# Tuning a minibinder against a DUF4358 protein

The target is a DUF4358 domain-containing protein from Lachnospiraceae.

Target sequence: MKKNRIKRVALLCCTLFLLGGCGNTSQPASSGKARDLKTMEKEMLEADKTLPEMEVVRGSDKDAEDNFTVLSDFDYDRVEDYFYAYSKTGTAEEIAVIRLKDKDDVAPMMDAIHAHLEDRKGTMEEYSPEQVDRVDKAVVTYEGNDVAMIVSEKNGLVQEKFKLGKEK

Starting binder: LEELARELLERQARVLAIFMRPIAEEARRGSREQVEALAFQDYRHFVELVQRDLRRLRRAAEEEQ

Here is the predicted structure of the unmutated complex.
């Protein structure tokens, strides 16, 4: 039996921000505002300790648009920023966050991510069939203008870090 | 149609060139196994891109009819 009366107390989070990192990190307490994607990347990739070494491509990269086409042919003019991390090994782990300029593009972006995952599944079925279950368990979700694709063993922990941007 | 095919082939060539950078970086580490694993992962991503581009070309050809 679980006692589910433990309400997360947003006020305590604000207090922890004051004691937070050395280095004077930005205060992520602003409500409803988008978090920095570099912070999301770090927190999400650190959340699953079973991840292999990952290659990461980003919206800030020189080749960002061409790198994005590896993930999807979704109209890049509608993308404000993104990161896409994938396993450097033969395993199927992938983590991406795509920030759209217009909230109306969130649903179509999620559809494009599902199409990407279908292609990944087909490749894994052929080359690494033991990885198919990992792709099948992928999390595709959104928060505000951000779409997340999470293919990892501890995808719930990764998703938790993604959702932190919404709390305020 | 021919314009779309050219654009897709040009993008495919750019993506292949981009994949070589992380492979070169991994080669500096001296780990043959890791270089081969990364190259094979990039190959799988490239095959998926080509297949997606071919589906796009096929749909465009059907719409011209």
């Amino acid at each position: 039996m679980k006692k589910n009366r433990i309400k997360r107390v947003a006020l305590l989070c604000c207090t922890l921000f004051l004691l937070g990192g050395c280095g004077n990190t930005s205060q992520p307490a602003s409500s409803g505002k988008a978090r920095d994607l570099k912070t999301m990347e770090k927190e999400m990739l650190e959340a699953d300790k079973t991840l292999p070494e990952m290659e990461v491509v980003r919206g800030s990269d020189k080749d960002a648009e061409d790198n994005f086409t590896v993930l999807s042919d979704f109209d890049y003019d509608r993308v404000e920023d993104y990161f896409y991390a994938y396993s450097k090994t033969g395993t199927a782990e992938e983590i991406a966050v795509i920030r759209l300029k217009d909230k109306d593009d969130v649903a179509p972006m999620m559809d494009a991510i599902h199409a990407h995952l279908e292609d990944r599944k087909g490749t894994m079925e052929e080359y690494s069939p033991e990885q198919v279950d990992r792709v099948d368990k992928a999390v595709v979700t959104y928060e505000g203008n951000d779409v997340a694709m999470i293919v990892s063993e501890k995808n719930g922990l990764v998703q938790e870090k993604f959702k932190l941007g919404k709390e305020k | 149609l021919e314009e779309l095919a050219r654009e897709l082939l040009e993008r495919q060539a750019r993506v292949l060139a981009i994949f070589m950078r992380p492979i070169a970086e991994e080669a500096r580490r001296g780990s043959r196994e890791q270089v081969e694993a990364l190259a094979f992962q990039d190959y799988r991503h490239f095959v998926e891109l080509v297949q997606r581009d071919l589906r796009r070309l096929r749909r465009a050809a059907e719409e011209e009819q």

All structures and effects described here are computed predictions, not measurements.

## 1. F40Y and R52F

The starting binder is the first parent sequence. On its second helix, F40 rests against target Y127, while R52 lies along target S72 and D73, forming a salt bridge with D73 and a hydrogen bond to the T69 backbone.

The variant is predicted to bind much more weakly. It has no reliable placement on the target, so its contacts are unknown. Phenylalanine cannot supply arginine's polar bonds, but F40Y may also contribute.

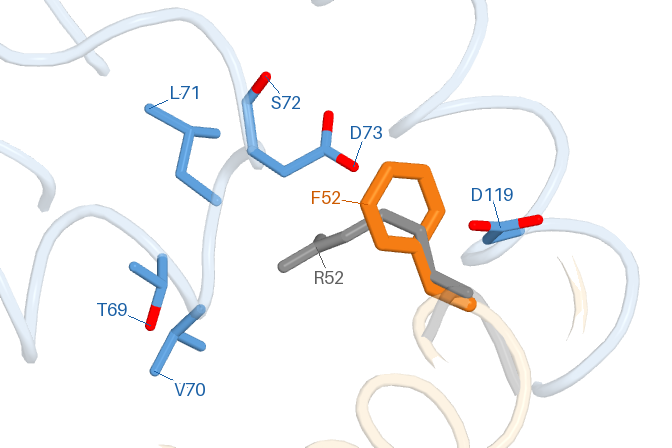
R52F near target T69, S72 and D73, overlaid on the parent's pose, with the old side chain gray, the new one orange and target residues blue. Throughout, dashed lines are the polar contacts of just the one model drawn; only those that persist from model to model count as bonds in the text.

## 2. L38Y

Binder L38, on the second helix, leans on target loop residue K88, and their backbones share a hydrogen bond.

The replacement is predicted to impair binding, and the binding geometry becomes uncertain. The larger ring may fit poorly in this parent, though no contacts are available to confirm that.

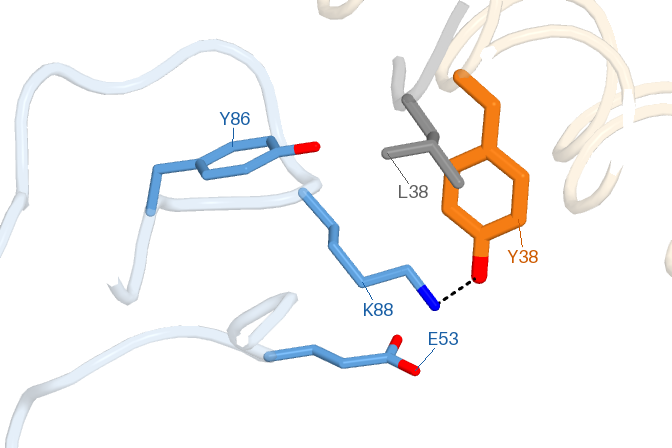
L38Y beside target E53, Y86 and K88.

## 3. R29L and Q34L

R29, on the binder's first helix, forms a salt bridge with target E53 but also sits near the like-charged K88. Binder Q34, on the second helix, hydrogen bonds to that lysine's backbone.

Predicted binding is much weaker, with no dependable pose. Leucine side chains can make neither bond, so these polar loops may be a poor setting for the hydrophobic pair.

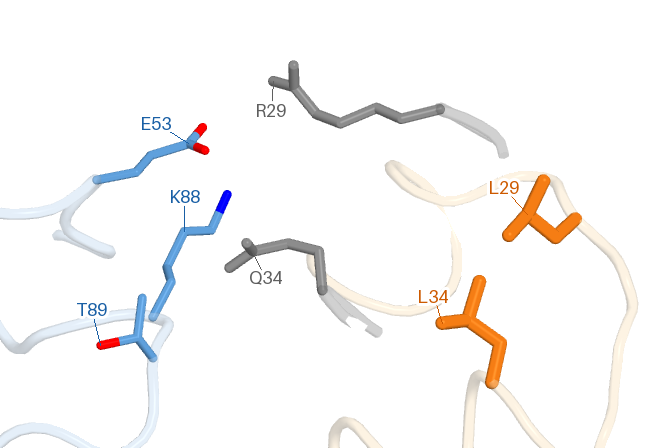
Q34L and R29L near target E53, K88 and T89, overlaid on the parent's pose.

## 4. R29E and Q34K

These replacements reverse the charge of binder R29, the partner of target E53, and add a charge at Q34, which bonds to the target's K88 backbone.

Together they are predicted to impair binding. The arrangement is unresolved, but repulsion is plausible, since the new glutamate could face target E53 and the new lysine target K88.

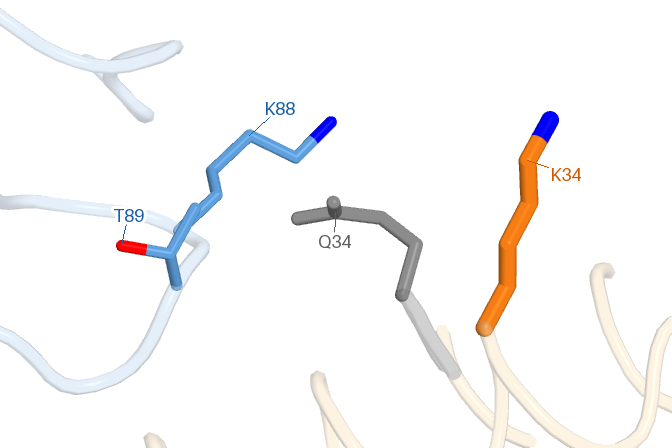
Q34K beside target K88 and T89.

## 5. R52Y and R56A

Binder R52 bonds to target D73 and the T69 backbone. One turn along, binder R56 only grazes D73.

This variant is predicted to bind far more weakly and cannot be placed with confidence. Removing both positive charges near an aspartate is a likely cost, although their separate effects are unknown.

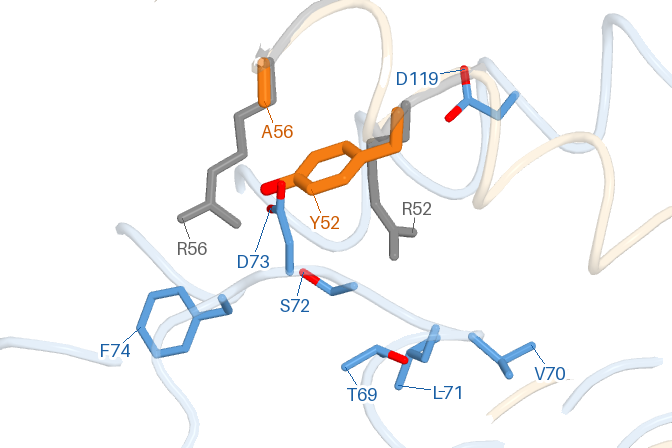
R52Y and R56A near target T69, S72 and D73, overlaid on the parent's pose.

## 6. L38V and E48G

Binder L38 contacts target K88. Binder E48 lies against a target helix at D119, R120 and T123, with a salt bridge to R120 and a hydrogen bond to T123.

The pair is predicted to impair binding severely, leaving no trustworthy pose. Glycine gives up E48's side-chain interactions, and both new residues favor helices less than the old ones, so either could be responsible.

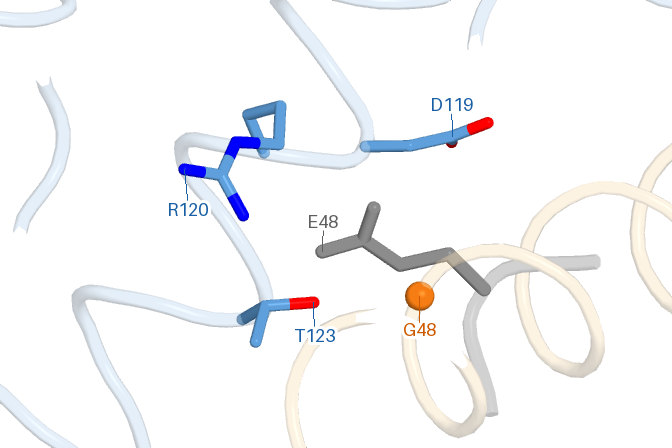
E48G beside target D119, R120 and T123.

## 7. R11M and R52K

R11, on the binder's first helix, touches target T69, whose backbone accepts a hydrogen bond from binder R52. That arginine also pairs with target D73.

Much weaker binding is predicted, and the pose is uncertain. Lysine keeps the charge but may fail to bridge T69 and D73 as arginine's broad tip does. R11M could equally be at fault.

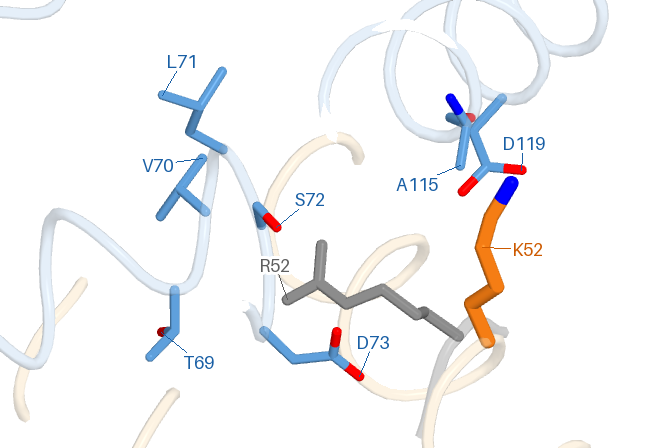
R52K near target T69, S72 and D73, overlaid on the parent's pose.

## 8. H45L and R52K

Here R52K, at the target's T69 and D73, accompanies a replacement in the middle of the second helix. Binder H45 nestles among target V70, Y86 and R120 and hydrogen bonds to Y84, E94 and R120.

The variant is predicted to bind much more weakly, without a credible pose. Leucine cannot reproduce histidine's bonds, and the lysine, shared with variant 7, remains a suspect.

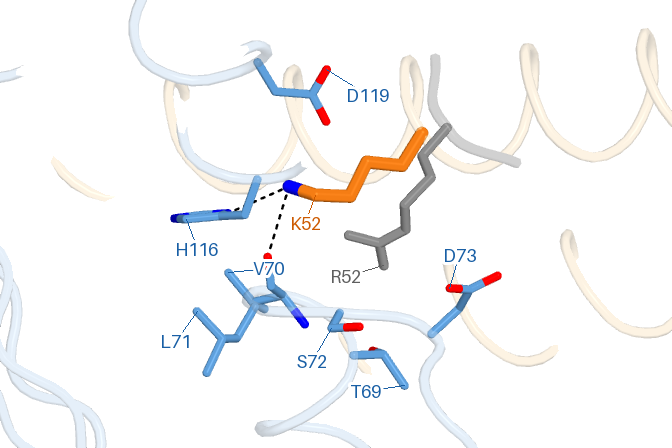
R52K beside target T69, S72 and D73.

## 9. V47R

V47, on the binder's second helix, makes no consistent contact with the target.

The replacement is predicted to improve binding. R47 forms a salt bridge with target E126 and lies against Y127, probably because its longer side chain reaches a helix that valine cannot. The gain comes even though hydrogen bonds from binder Q34 to the target's K88 backbone and from binder Q41 to target R120 disappear. V47R joins the parent sequence.

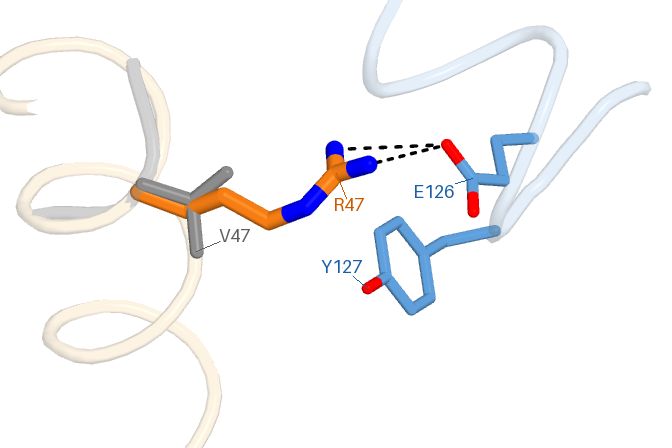
V47R beside target E126 and Y127.

## 10. H45L

This time binder H45 is replaced alone. It touches target V70, Y86 and R120 and hydrogen bonds to Y84, E94 and R120.

Leucine is predicted to impair binding. It keeps the close contacts but none of the hydrogen bonds, suggesting that this site needs polar partners as well as a space-filling side chain.

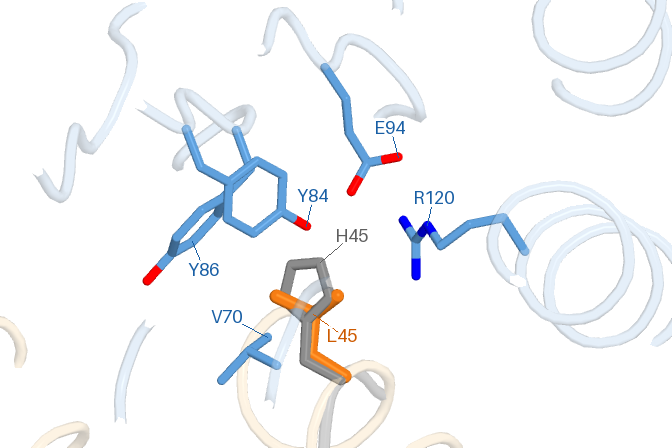
H45L among target V70, Y84, Y86, E94 and R120.

## 11. P22R and D42H

P22, within the binder's first helix, touches target strand residue E55. Binder D42, on the second helix, has only marginal contact with target Y86 in this parent.

The variant is predicted to bind much more tightly. R22 forms a salt bridge with target E55 and hydrogen bonds to N67 and Y86, while H42 both rests on Y86 and hydrogen bonds to it. Binder Y43 also meets target Y127. Better engagement of Y86 or removal of a helix-straining proline could explain the gain, which belongs to the pair. Both replacements are carried forward.

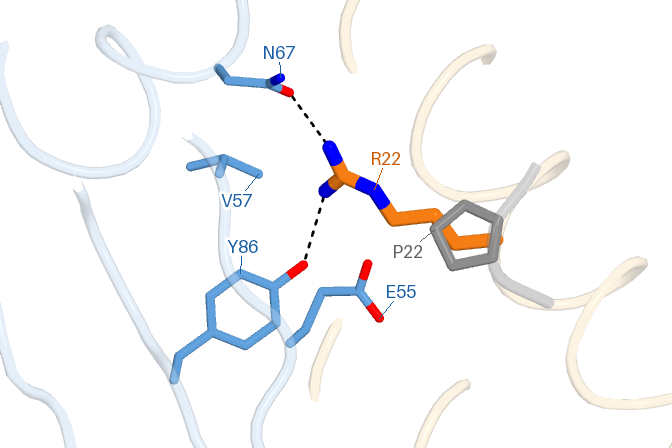
P22R beside target E55, V57, N67 and Y86.

## 12. L38Y

The replacement from variant 2 is tried in the updated parent, where binder L38 still has side-chain and backbone contacts with target K88.

Predicted binding is about unchanged. Y38 touches K88 and reaches target E55 with a hydrogen bond, but the backbone bond is absent, and binder R22 and Y43 lose packing against target E55 and Y127, respectively. Gains and losses may cancel, and the contrast with variant 2 suggests that context matters. The parent keeps L38.

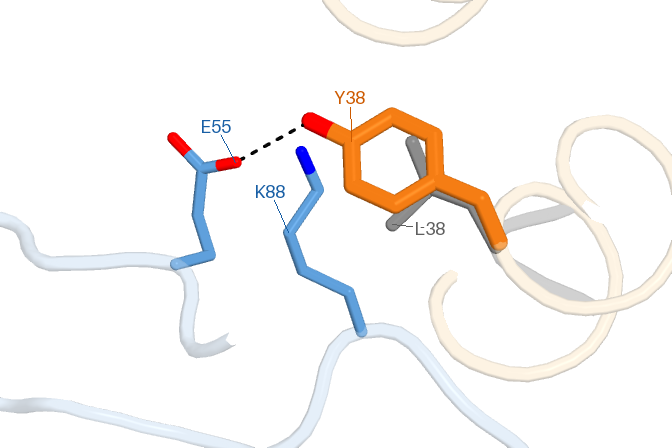
L38Y beside target E55 and K88.

## 13. L38Y and R44M

L38Y, next to target K88, is now combined with a replacement of binder R44, which lies against target helix residues T123 and Y127.

This combination is predicted to improve binding. M44 keeps those contacts and adds target M124, so a flexible, nonpolar side chain seems to suit the patch. Y38 bonds to target E55 and retains the K88 backbone bond, while binder R22 loses its salt bridge to E55. Binder Q41 and R47 gain hydrogen bonds to target R120 and Y127, respectively.

Since L38Y alone is neutral in the same parent, R44M probably drives the gain, though it may depend on the tyrosine. Both enter the parent sequence.

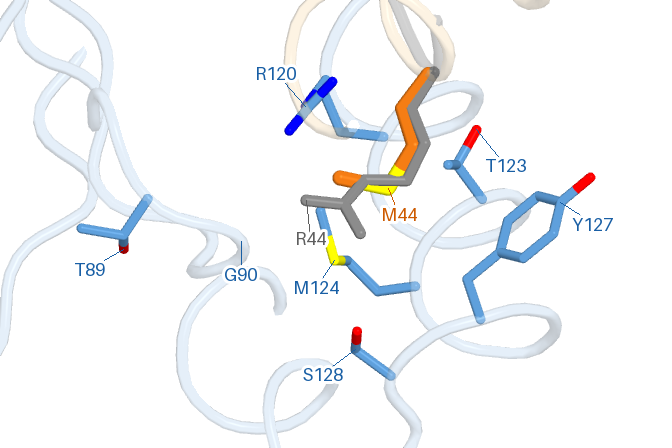
R44M beside target R120, T123, M124 and Y127.

## 14. R55E

Binder R55, toward the end of the second helix, forms a salt bridge with target D119.

Reversing its charge is predicted to leave binding about the same. The glutamate has no persistent target contact. The bridge may be worth little because it is peripheral and competes with water. The parent keeps R55.

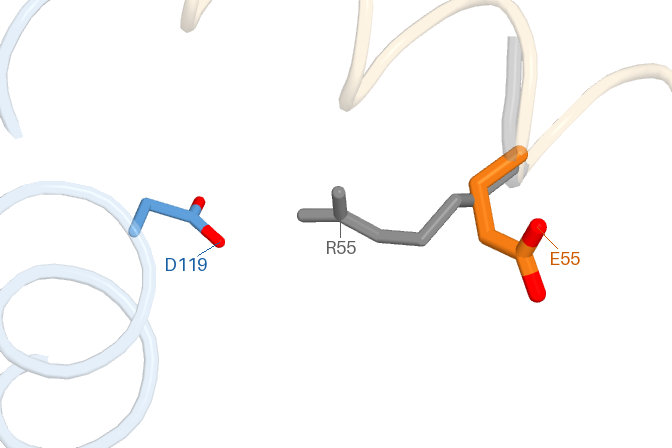
R55E near target D119.

## 15. E48Y

Binder E48 sits against target D119, R120 and T123, pairing with R120 and hydrogen bonding to T123.

Tyrosine is predicted to impair binding greatly. It contacts target H116 and D119 instead, and both polar bonds vanish. Binder H45 also loses its hydrogen bonds to target Y84 and E94 and its packing against R120. The bulky, uncharged ring appears to disrupt the neighboring network as well as its own site.

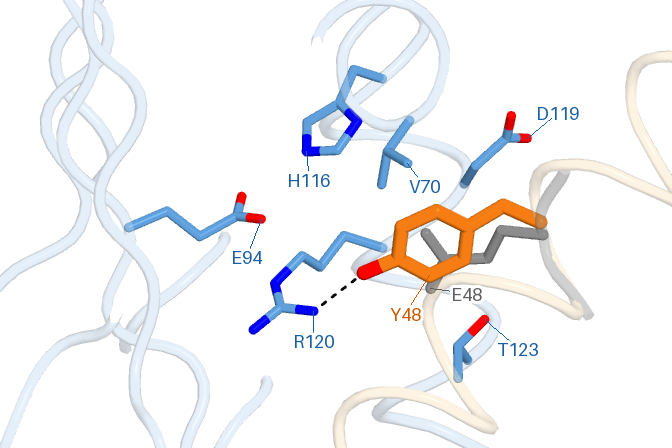
E48Y near target H116, D119, R120 and T123, with the parent overlaid on the variant's pose.

## 16. Y43H and E48H

Binder Y43 touches and hydrogen bonds to target Y127, while binder E48 bonds to target R120 and T123.

The variant is predicted to bind more weakly. H43 preserves the tyrosine's interactions, and H48 still bonds to T123. However, the salt bridge is gone, and binder H45 loses its hold on R120. That points toward the missing negative charge, consistent with variant 15, although Y43H cannot be excluded.

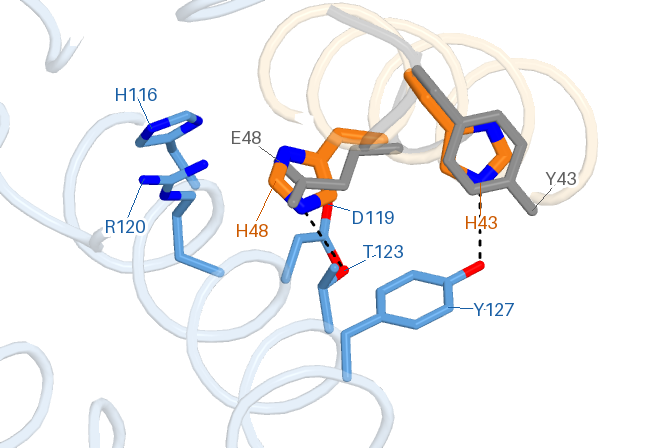
E48H and Y43H beside target D119, R120, T123 and Y127.

## 17. F19N and H45D

Binder F19, on the first helix, and H45, on the second, both touch target V70. H45 also contacts target Y86 and bonds to Y84, E94 and R120.

These replacements are predicted to impair binding. N19 scarcely reaches V70. D45 gains a salt bridge to R120 but loses the contacts with Y84, Y86 and E94. The new charge pair probably cannot offset thinner packing and lost hydrogen bonds, and the two replacements' shares are unknown.

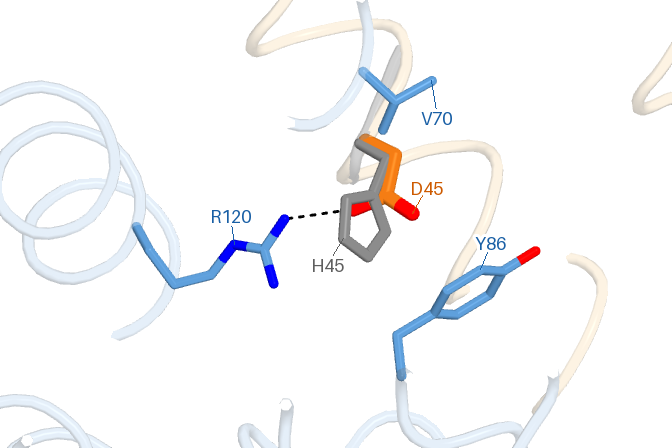
H45D near target V70, Y86 and R120, with the parent overlaid on the variant's pose.

## 18. F19Y and R52L

Binder F19 rests on target V70, and binder R52 bonds to the same stretch at D73 and the T69 backbone.

Weaker binding is predicted. Y19 only brushes V70, and L52 stays against target S72 and D73 without either polar bond. Binder L49 and R56 pick up contacts with target T69 and D73, respectively, but these apparently do not compensate. Either replacement could account for the decline.

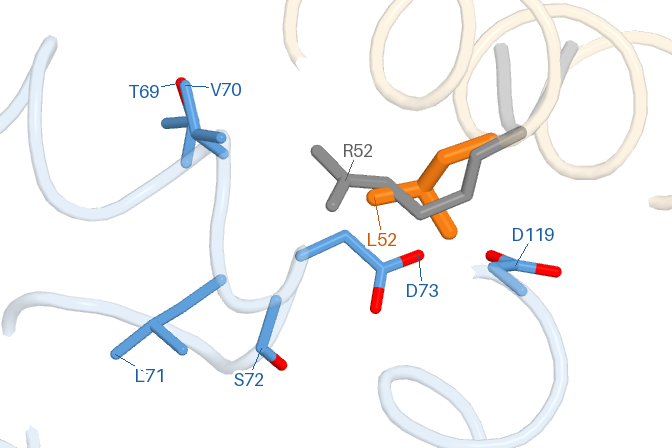
R52L beside target T69, S72 and D73.

## 19. R22H

In the current parent, binder R22 hydrogen bonds to target N67 and Y86.

Histidine is predicted to bind about equally well, although it loses those bonds and only skims target E55. Arginine's bonds therefore seem dispensable here, hinting that variant 11 owes more to D42H or to removing the proline. The parent keeps R22.

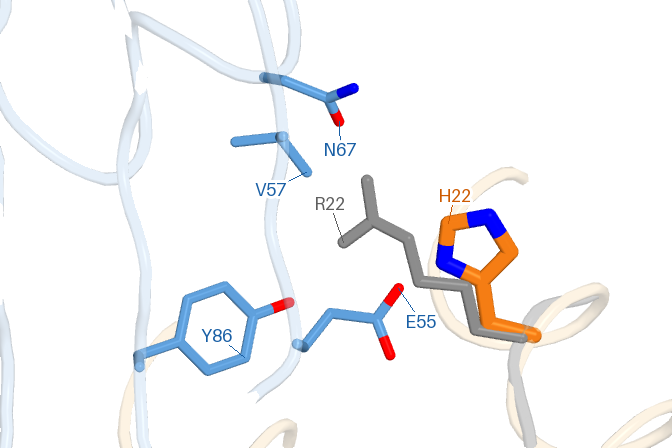
R22H beside target E55, V57, N67 and Y86.

## The resulting binder

The best design is variant 13, carrying P22R, L38Y, D42H, R44M and V47R. It has a confidently modelled interface and is predicted to bind much more tightly than the starting binder.

Final sequence: LEELARELLERQARVLAIFMRRIAEEARRGSREQVEAYAFQHYMHFRELVQRDLRRLRRAAEEEQ

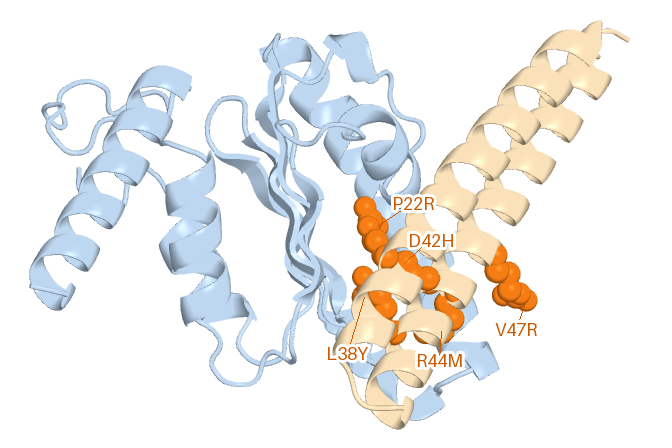
The final complex, with the target pale blue, the binder pale orange and side chains that differ from the start as orange spheres.

## What this target wants

The predictions favor an interface carried mainly by the binder's second helix. At its center, histidine at 45 bonds to target Y84, E94 and R120, and glutamate at 48 pairs with R120. Arginine at 52 links the target's T69 backbone and D73. Every variant replacing it is predicted to bind more weakly, though each also carries another change.

Around this core, the predictions favor arginine at binder position 47 for target E126 and Y127, and methionine at 44 for T123, M124 and Y127, tested alongside tyrosine at 38. Histidine at 42, facing target Y86, is favored together with replacing the binder's P22. Position 22 then accepts arginine or histidine, and 55 tolerates either charge.

The predictions disfavor leucine at binder position 45 and tyrosine at 48. Paired replacements also argue for keeping F19 against target V70 and against making 29 and 34 both hydrophobic. Above all, avoid trading the polar network around target R120 for packing alone.